# Mutations in a minibinder against an actinomycete repeat protein

The target was a tetratricopeptide repeat protein from Actinomycetes, or possibly one domain of it. The site was a largely helical surface, bordered by loops, that mixed hydrophobic side chains with asparagines and threonines.

Target sequence: MYWARTTPTPLTARNNLAGAYESAGNLSRAIELHEQTLADSLRVLGKDHLFTLVSRNNLAGTYMPAGDLGRATPLYEQNLADSLRVLGENHPDTLLSCSNLAVTFESAGDLGRAIPLHEQCLADSLRVLGEDHPLSGAVRRNLNHAVAIVERDDGETGRP

Starting binder, 64 residues: MSDNEFTPEEEKRIEKISAEIYRELLKKLDENDPDYEIEMLKVMQSPEFQEKIFKEMMKIKAER

This is the structural model for those sequences.
């Protein structure tokens, strides 16, 4: 049923207002609106709806600039798990969730987890979407950035 | 509360503007595409859409 799959306008509008607050630097209000949107999406659309996954992703994405990786990480982990279960490992939204989790590990300075996950996401996105797909390009750039950090840190930290 | 730069009326205005921009951008998509829902979500997350909303938000802020 086409309308059954359409996200209600109030939810999409609130999600976009939250994003605008984040761009304006008001992370507290952005988080409040994203929390409300996720709660309403879970109630109205359910945990398996794509918008619910996007809403959780956006909440996690706002926690990152707020410096709250402790709240962001489990949200991204849950999104990847839910995407794998609902959409499968080859779905573009699952690949996006994988990439977001890898970026979260990178932001936390955990390049030991970030790089293998970026490599897995890149391999999967190349296989499923092809080299020319924008997501494949984005994951490759993220992987290259993370590797460059490790190579710089190895050279800068030298030896004890 | 100290970070609330917009009134509830201004927030509703921003929500309406964002919904209008979103609907216009969605017209470029093919509703019969098997990936239509993914493409809709990509539009919602796009830097271009977010920049348009941010600019409208700043215009409202400047009216004060």
């Amino acid at each position: 049923m086409y309308w059954a799959r359409t996200t209600p306008t109030p939810l999409t509008a609130r999600n976009n207002l939250a994003g605008a607050y984040e761009s304006a630097g008001n992370l507290s209000r952005a988080i409040e609106l994203h929390e409300q949107t996720l709660a309403d999406s879970l109630r109205v659309l359910g945990k398996d709806h794509l918008f619910t996954l996007v809403s959780r992703n956006n909440l996690a994405g706002t926690y990152m600039p707020a410096g709250d990786l402790g709240r962001a990480t489990p949200l991204y982990e849950q999104n990847l798990a839910d995407s794998l279960r609902v959409l499968g490992e080859n779905h573009p939204d699952t690949l996006l969730s994988c990439s977001n989790l890898a970026v979260t590990f990178e932001s936390a300075g955990d390049l030991g987890r970030a790089i293998p996950l970026h490599e897995q996401c890149l391999a999967d996105s190349l296989r499923v979407l092809g080299e020319d797909h924008p997501l494949s390009g984005a994951v490759r750039r993220n992987l290259n950035h993370a590797v460059a950090i490790v190579e710089r840190d190895d050279g800068e930290t030298g030896r004890p | 509360m100290s970070d609330n730069e917009f009134t509830p009326e201004e927030e509703k205005r921003i929500e309406k503007i964002s919904a209008e921009i979103y609907r216009e951008l969605l017209k470029k998509l093919d509703e019969n595409d098997p990936d239509y829902e993914i493409e809709m979500l990509k539009v919602m997350q796009s830097p271009e859409f977010q920049e348009k909303i941010f600019k409208e938000m700043m215009k409202i802020k400047a009216e004060r």

The binder's first helix lay against target T12, A13, L17 and Y21, its second against N15, L50, F51 and V54, and its third along the stretch from N16 to A24. All structures were predictions, and each effect on binding was computed from them rather than measured. Every step mutated the running best and was compared with it.

## Step 1: L to V at position 41, F to W at 49, M to L at 57

Binder L41 in helix 2 touched target L50 and V54, while in helix 3, F49 touched N16 and M57 spanned A20 and Y21. Computed binding went down, and the mutations were dropped. V41 met F51 and V54, W49 stayed on N16, and L57 reached only A20. Binder M44 and I53 also lost contacts, so thinner packing was a plausible cause, though no single mutation could be blamed.

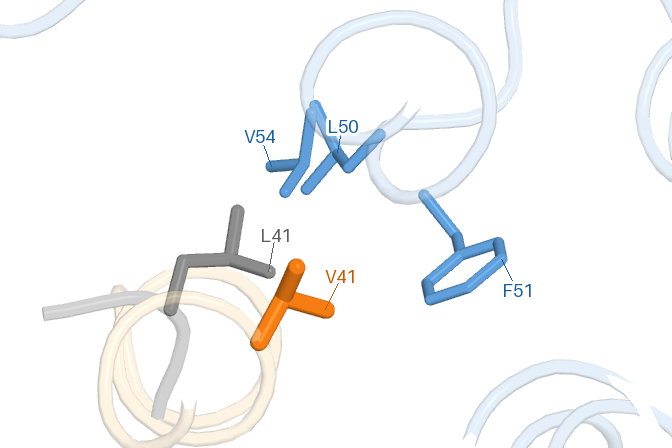
L to V at position 41 with target L50, F51 and V54; close-ups show old side chains in gray, new ones in orange and target residues in blue. Only one of the repeated predictions is pictured each time, with dashes for its possible hydrogen bonds; only those that persist from model to model count as bonds in the text.

## Step 2: F to V at position 6

F6, in the binder's opening loop, rested on target Y21. With valine the modelled interaction got weaker, and the binder could not be placed reliably. A short, branched side chain probably could not replace the packing between two aromatic rings.

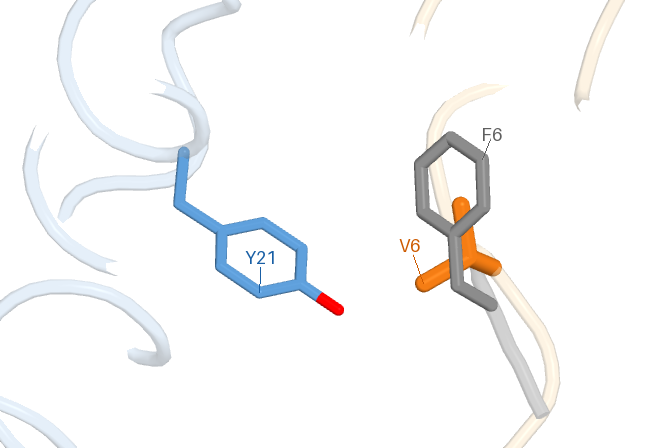
F to V at position 6, with target Y21.

## Step 3: E to F at position 11, M to V at 44, F to M at 49

Binder E11 in helix 1 touched target L17 and Y21, hydrogen-bonded to Y21 and formed a salt bridge with R29. M44 covered target N15, F51 and V54, and F49 touched N16. The result was a large predicted loss, with no dependable binding geometry. Phenylalanine cannot make glutamate's polar bonds and valine lacks methionine's reach, so either could have contributed.

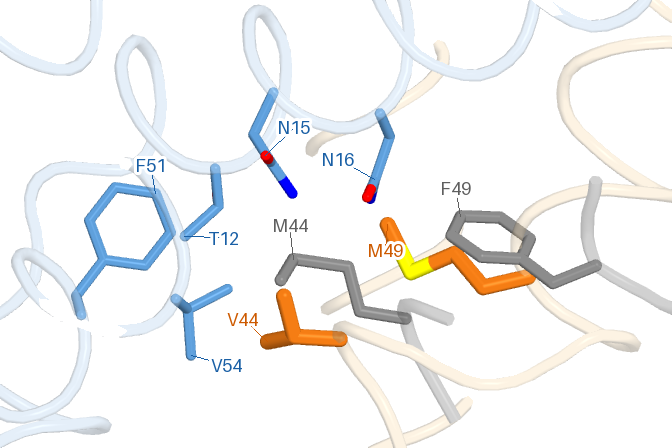
M to V at position 44 and F to M at 49, with target T12, N15, N16, F51 and V54.

## Step 4: F to S at position 6, R to S at 23, E to D at 31

Binder F6 lay on target Y21, R23 in helix 1 grazed T9, and loop residue E31 had no stable contact. Computed binding fell sharply, and the placement became uncertain. Losing the ring at position 6 was a likely factor given step 2, although the other mutations may have added to it.

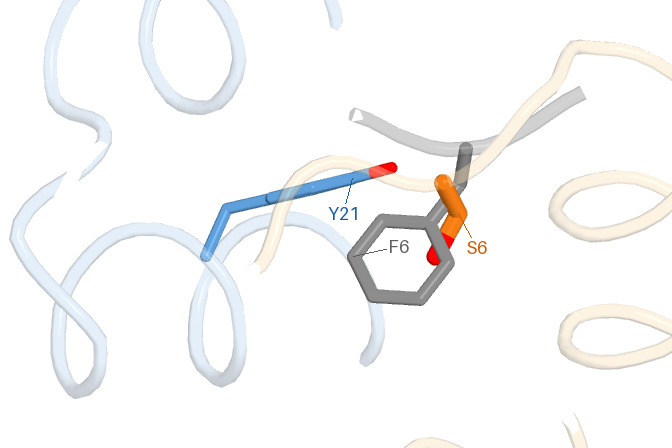
F to S at position 6, with target Y21.

## Step 5: E to L at position 31, Y to I at 36, L to F at 41

Of these binder residues, only L41 consistently touched the target, at L50 and V54. The modelled interaction weakened. No trustworthy arrangement emerged, so crowding at position 41 could not be distinguished from effects on the binder's own fold.

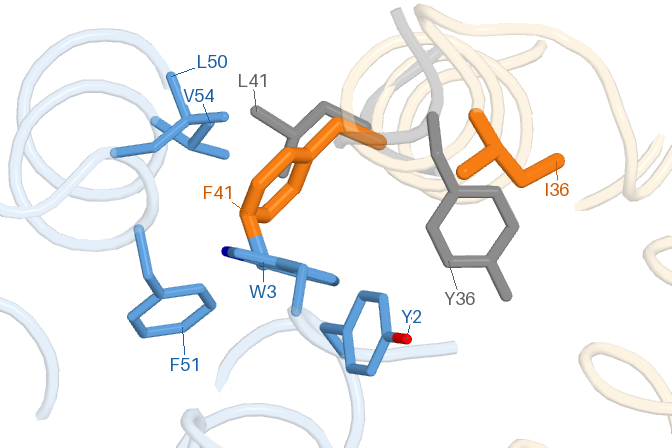
L to F at position 41 and Y to I at 36, with target W3, L50, F51 and V54.

## Step 6: F to W at position 49

Binder F49, which touched target N16, was now mutated alone. This brought a predicted loss. W49 reached both T12 and N16, and binder S18 gained contacts with A13 and N16, but M44 left V54. The larger ring may have shifted the helices on the target, though the contacts gave no clear explanation.

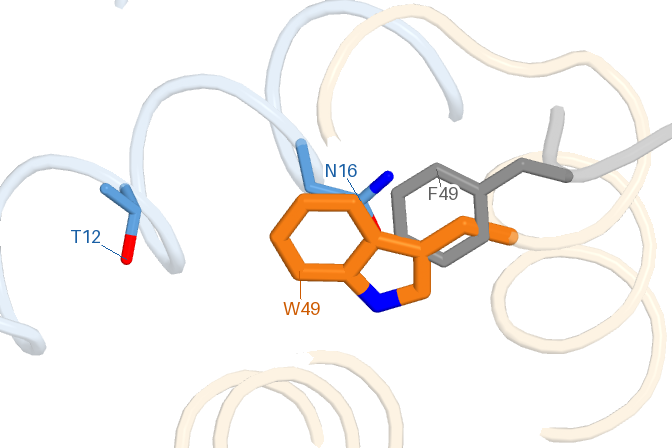
F to W at position 49, with target T12 and N16.

## Step 7: D to E at position 3, A to Y at 19, Y to P at 36

Binder A19 in helix 1 brushed target T9, while D3 and Y36 had no persistent contacts. Computed binding went down, and the binder's position was unresolved. Proline may have disturbed helix 2, or tyrosine may have crowded T9. The starting design remained the running best.

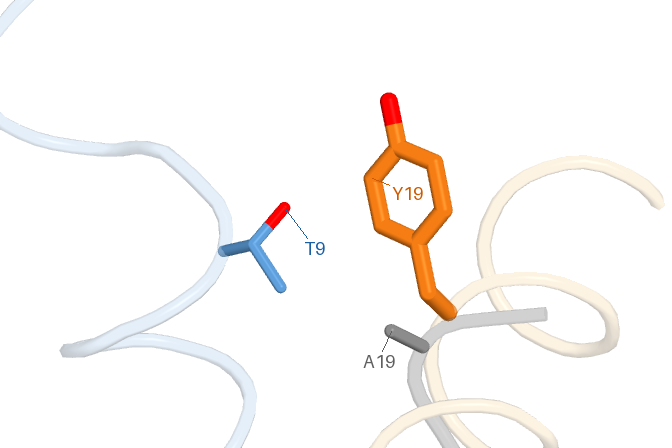
A to Y at position 19, with target T9.

## Step 8: D to E at position 3, F to M at 49, F to Y at 54

Binder D3 had no regular partner, while in helix 3, F49 touched target N16 and F54 lay over S23 and A24. The modelled interaction got stronger, and all three mutations were carried forward. E3 stayed free, M49 and Y54 kept their predecessors' partners, and binder Q45 gained a hydrogen bond to target N15. Flexible methionine and a more polar ring may have suited this partly polar surface, but their contributions were not separated.

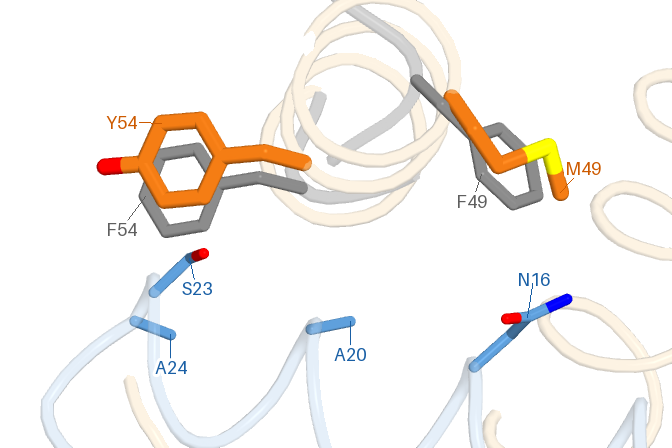
F to Y at position 54 and F to M at 49, with target N16, A20, S23 and A24.

## Step 9: M to E at position 40

Binder M40 in helix 2 made no lasting contact with the target. Computed binding declined with glutamate. E40 only skimmed target R5 and formed no salt bridge, so the charge may have cost hydrophobic packing within the binder for little return.

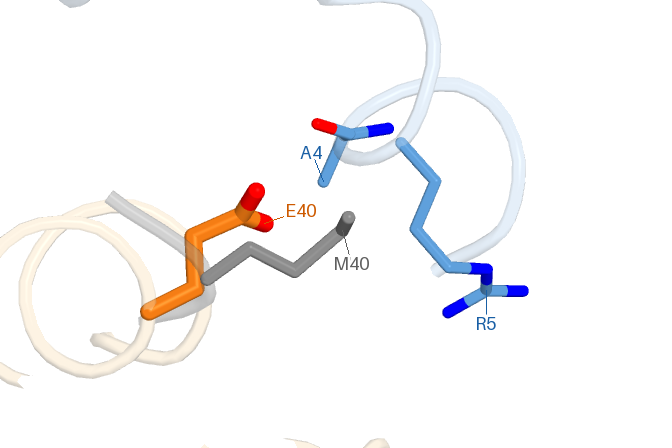
M to E at position 40, with target A4 and R5.

## Step 10: E to V at position 5

E5, in the binder's opening loop, lightly touched target Y21 and N26. Valine gave a predicted gain and joined the running best. It made the same faint contacts, which left the gain unexplained. Removing a charge or stiffening the loop beside F6 may have helped.

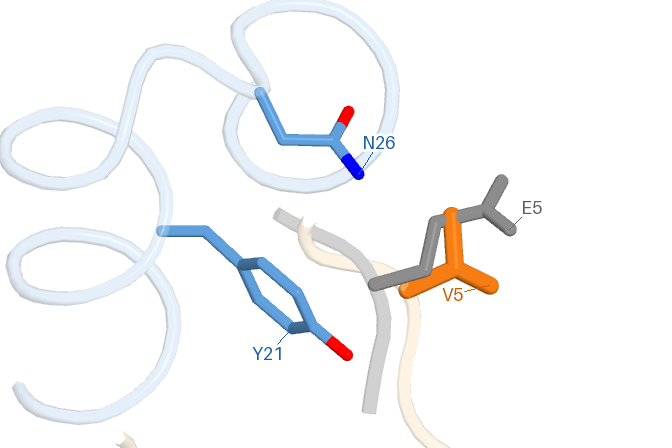
E to V at position 5, with target Y21 and N26.

## Step 11: L to Y at position 41

In the running best, binder L41 sat against target L50 and F51. The modelled interaction became much weaker. Y41 kept both partners and added W3 and V54, so touching more residues did not mean a better fit. The rigid, hydroxyl-bearing ring probably suited this hydrophobic patch less well than leucine.

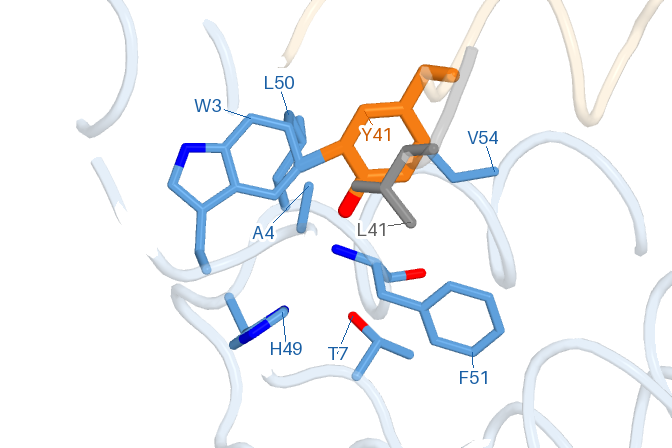
L to Y at position 41, with target W3, L50, F51 and V54.

## Step 12: Y to F at position 22, E to D at 37, I to L at 38

Binder Y22 in helix 1 touched target T12, and in helix 2, E37 hydrogen-bonded to H49 and I38 touched L50. These conservative mutations produced a large predicted loss. F22 lost steady contact, D37 turned to target R5 and the W3 backbone, and L38 added H91. Binder L41 moved from F51 to V54 and M49 left N16, suggesting a shift that the new salt bridge to R5 could not offset.

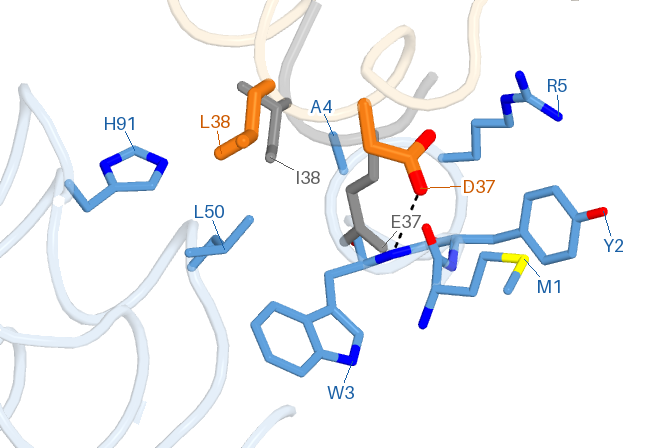
E to D at position 37 and I to L at 38, with target W3, R5, L50 and H91.

## Step 13: N to S at position 4, M to F at 49, Y to F at 54

Binder loop residue N4 touched target A24 and hydrogen-bonded to its backbone, while its own backbone bonded to N26. M49 touched target N16, and Y54 covered S23 and A24. Computed binding dropped steeply, leaving no credible placement. Serine may have been too short to hold the loop, but two mutations from step 8 had also been reversed.

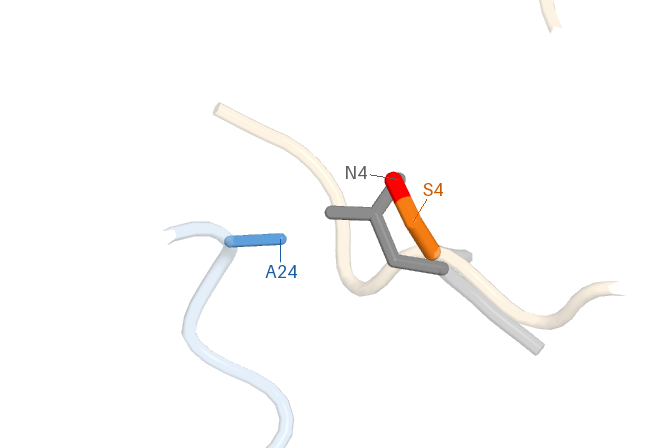
N to S at position 4, with target A24.

## Step 14: S to A at position 18

Binder S18 in helix 1 rested against target A13. Computed binding went up, and alanine was retained. A18 made only slight contact with target N16, so added packing did not account for the gain. Alanine favors helices and has no hydroxyl to bury, either of which could have mattered.

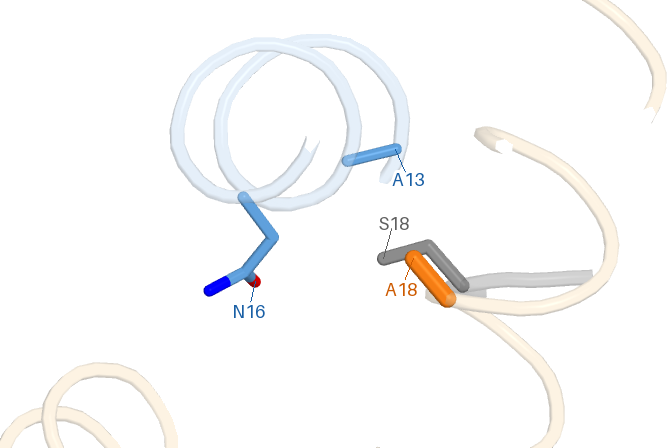
S to A at position 18, with target A13 and N16.

## Step 15: L to K at position 26, L to Y at 41, Q to K at 45

Binder L26 in helix 1 had no steady partner, and L41 touched target L50 and F51. Q45 in helix 2 touched V54 and hydrogen-bonded to N15 and N58. The modelled interaction got weaker. K26 bonded to target T9 and helix 1 gained other contacts, but Y41 met only W3, K45 disengaged, and binder I38 and M44 lost partners. Loosening of helix 2 apparently outweighed the additions.

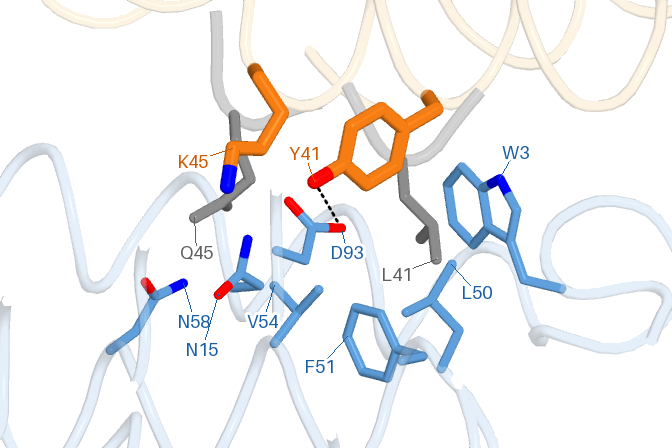
L to Y at position 41 and Q to K at 45, with target W3, N15, L50, F51, V54 and N58.

## Step 16: L to Y at position 41

Binder L41, still on target L50 and F51, was mutated alone in the design now carrying A18. A predicted loss followed. Y41 retained both partners and hydrogen-bonded to target T7, but binder I38 came off L50. As in step 11, the ring was probably too bulky for its surroundings.

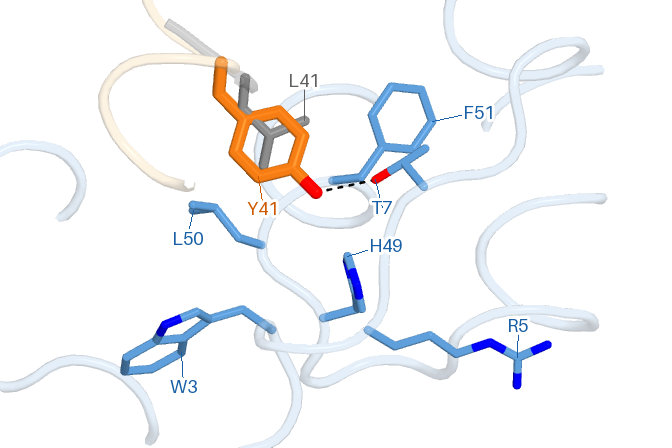
L to Y at position 41, with target T7, L50 and F51.

## Step 17: M to E at position 40

Binder M40 now lay just within reach of target T6. Computed binding went down. E40 grazed T6 and T7 without bonding to either, consistent with the poorly compensated charge inferred in step 9.

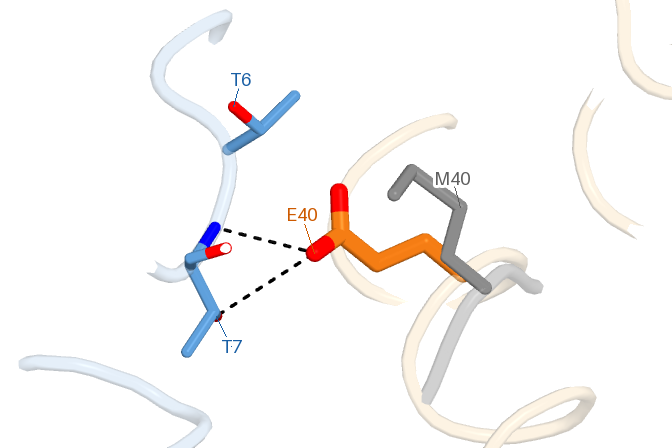
M to E at position 40, with target T6 and T7.

## Step 18: A to Y at position 19

Binder A19 made marginal contact with target T9. The modelled interaction weakened greatly. Y19 pressed against T9, but its bulk may have kept helix 1 from seating well, which could also have contributed in step 7.

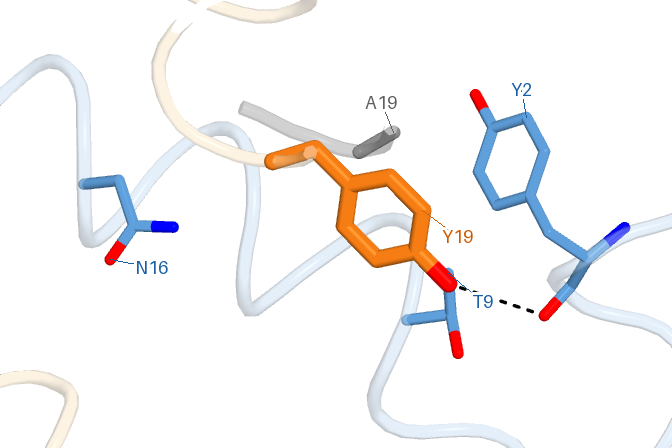
A to Y at position 19, with target T9.

## The final design and what the target favored

The overall best was the design from step 14, which had a confidently modelled interface and a large predicted gain over the start. It carried D to E at position 3, E to V at 5, S to A at 18, F to M at 49 and F to Y at 54.

Final sequence: MSENVFTPEEEKRIEKIAAEIYRELLKKLDENDPDYEIEMLKVMQSPEMQEKIYKEMMKIKAER

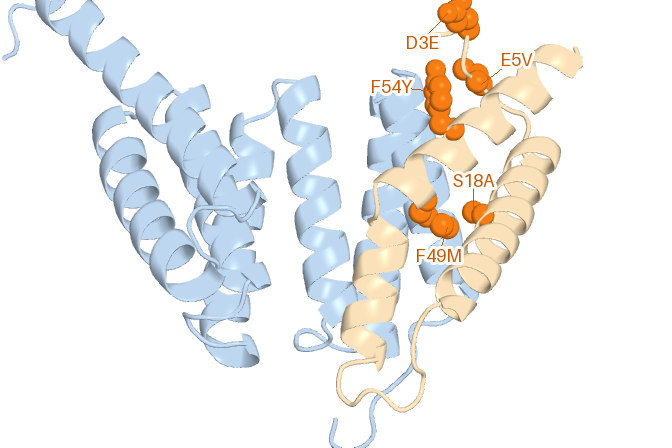
The final complex, with the target in pale blue, the binder in pale orange and side chains that differ from the start as orange spheres.

Around target L17 and Y21, the predictions favored an aromatic ring at binder position 6 and valine over glutamate at 5. Binder N4 held target A24 and N26, E11 bonded to Y21 and R29, and I14 and E15 covered L17, although none was tested alone. Small alanines were preferred at positions 18 and 19, and Y22 rested on target T12.

The target's L50 and F51 patch was best served by the nonaromatic, hydrophobic I38, L41 and M44, with Q45 bonding to target N15 and N58. In helix 3, M49 and I53 covered target N16, Y54 covered S23 and A24, and M57 covered A20 and Y21. Support for most of these choices came from combined mutations or modelled contacts alone.

Single mutations argued against valine at position 6, tyrosine at 19 or 41, glutamate at 40 and tryptophan at 49. Overall, the predictions favored preserving the aromatic and polar anchors and avoiding added bulk, even where a larger side chain made new contacts.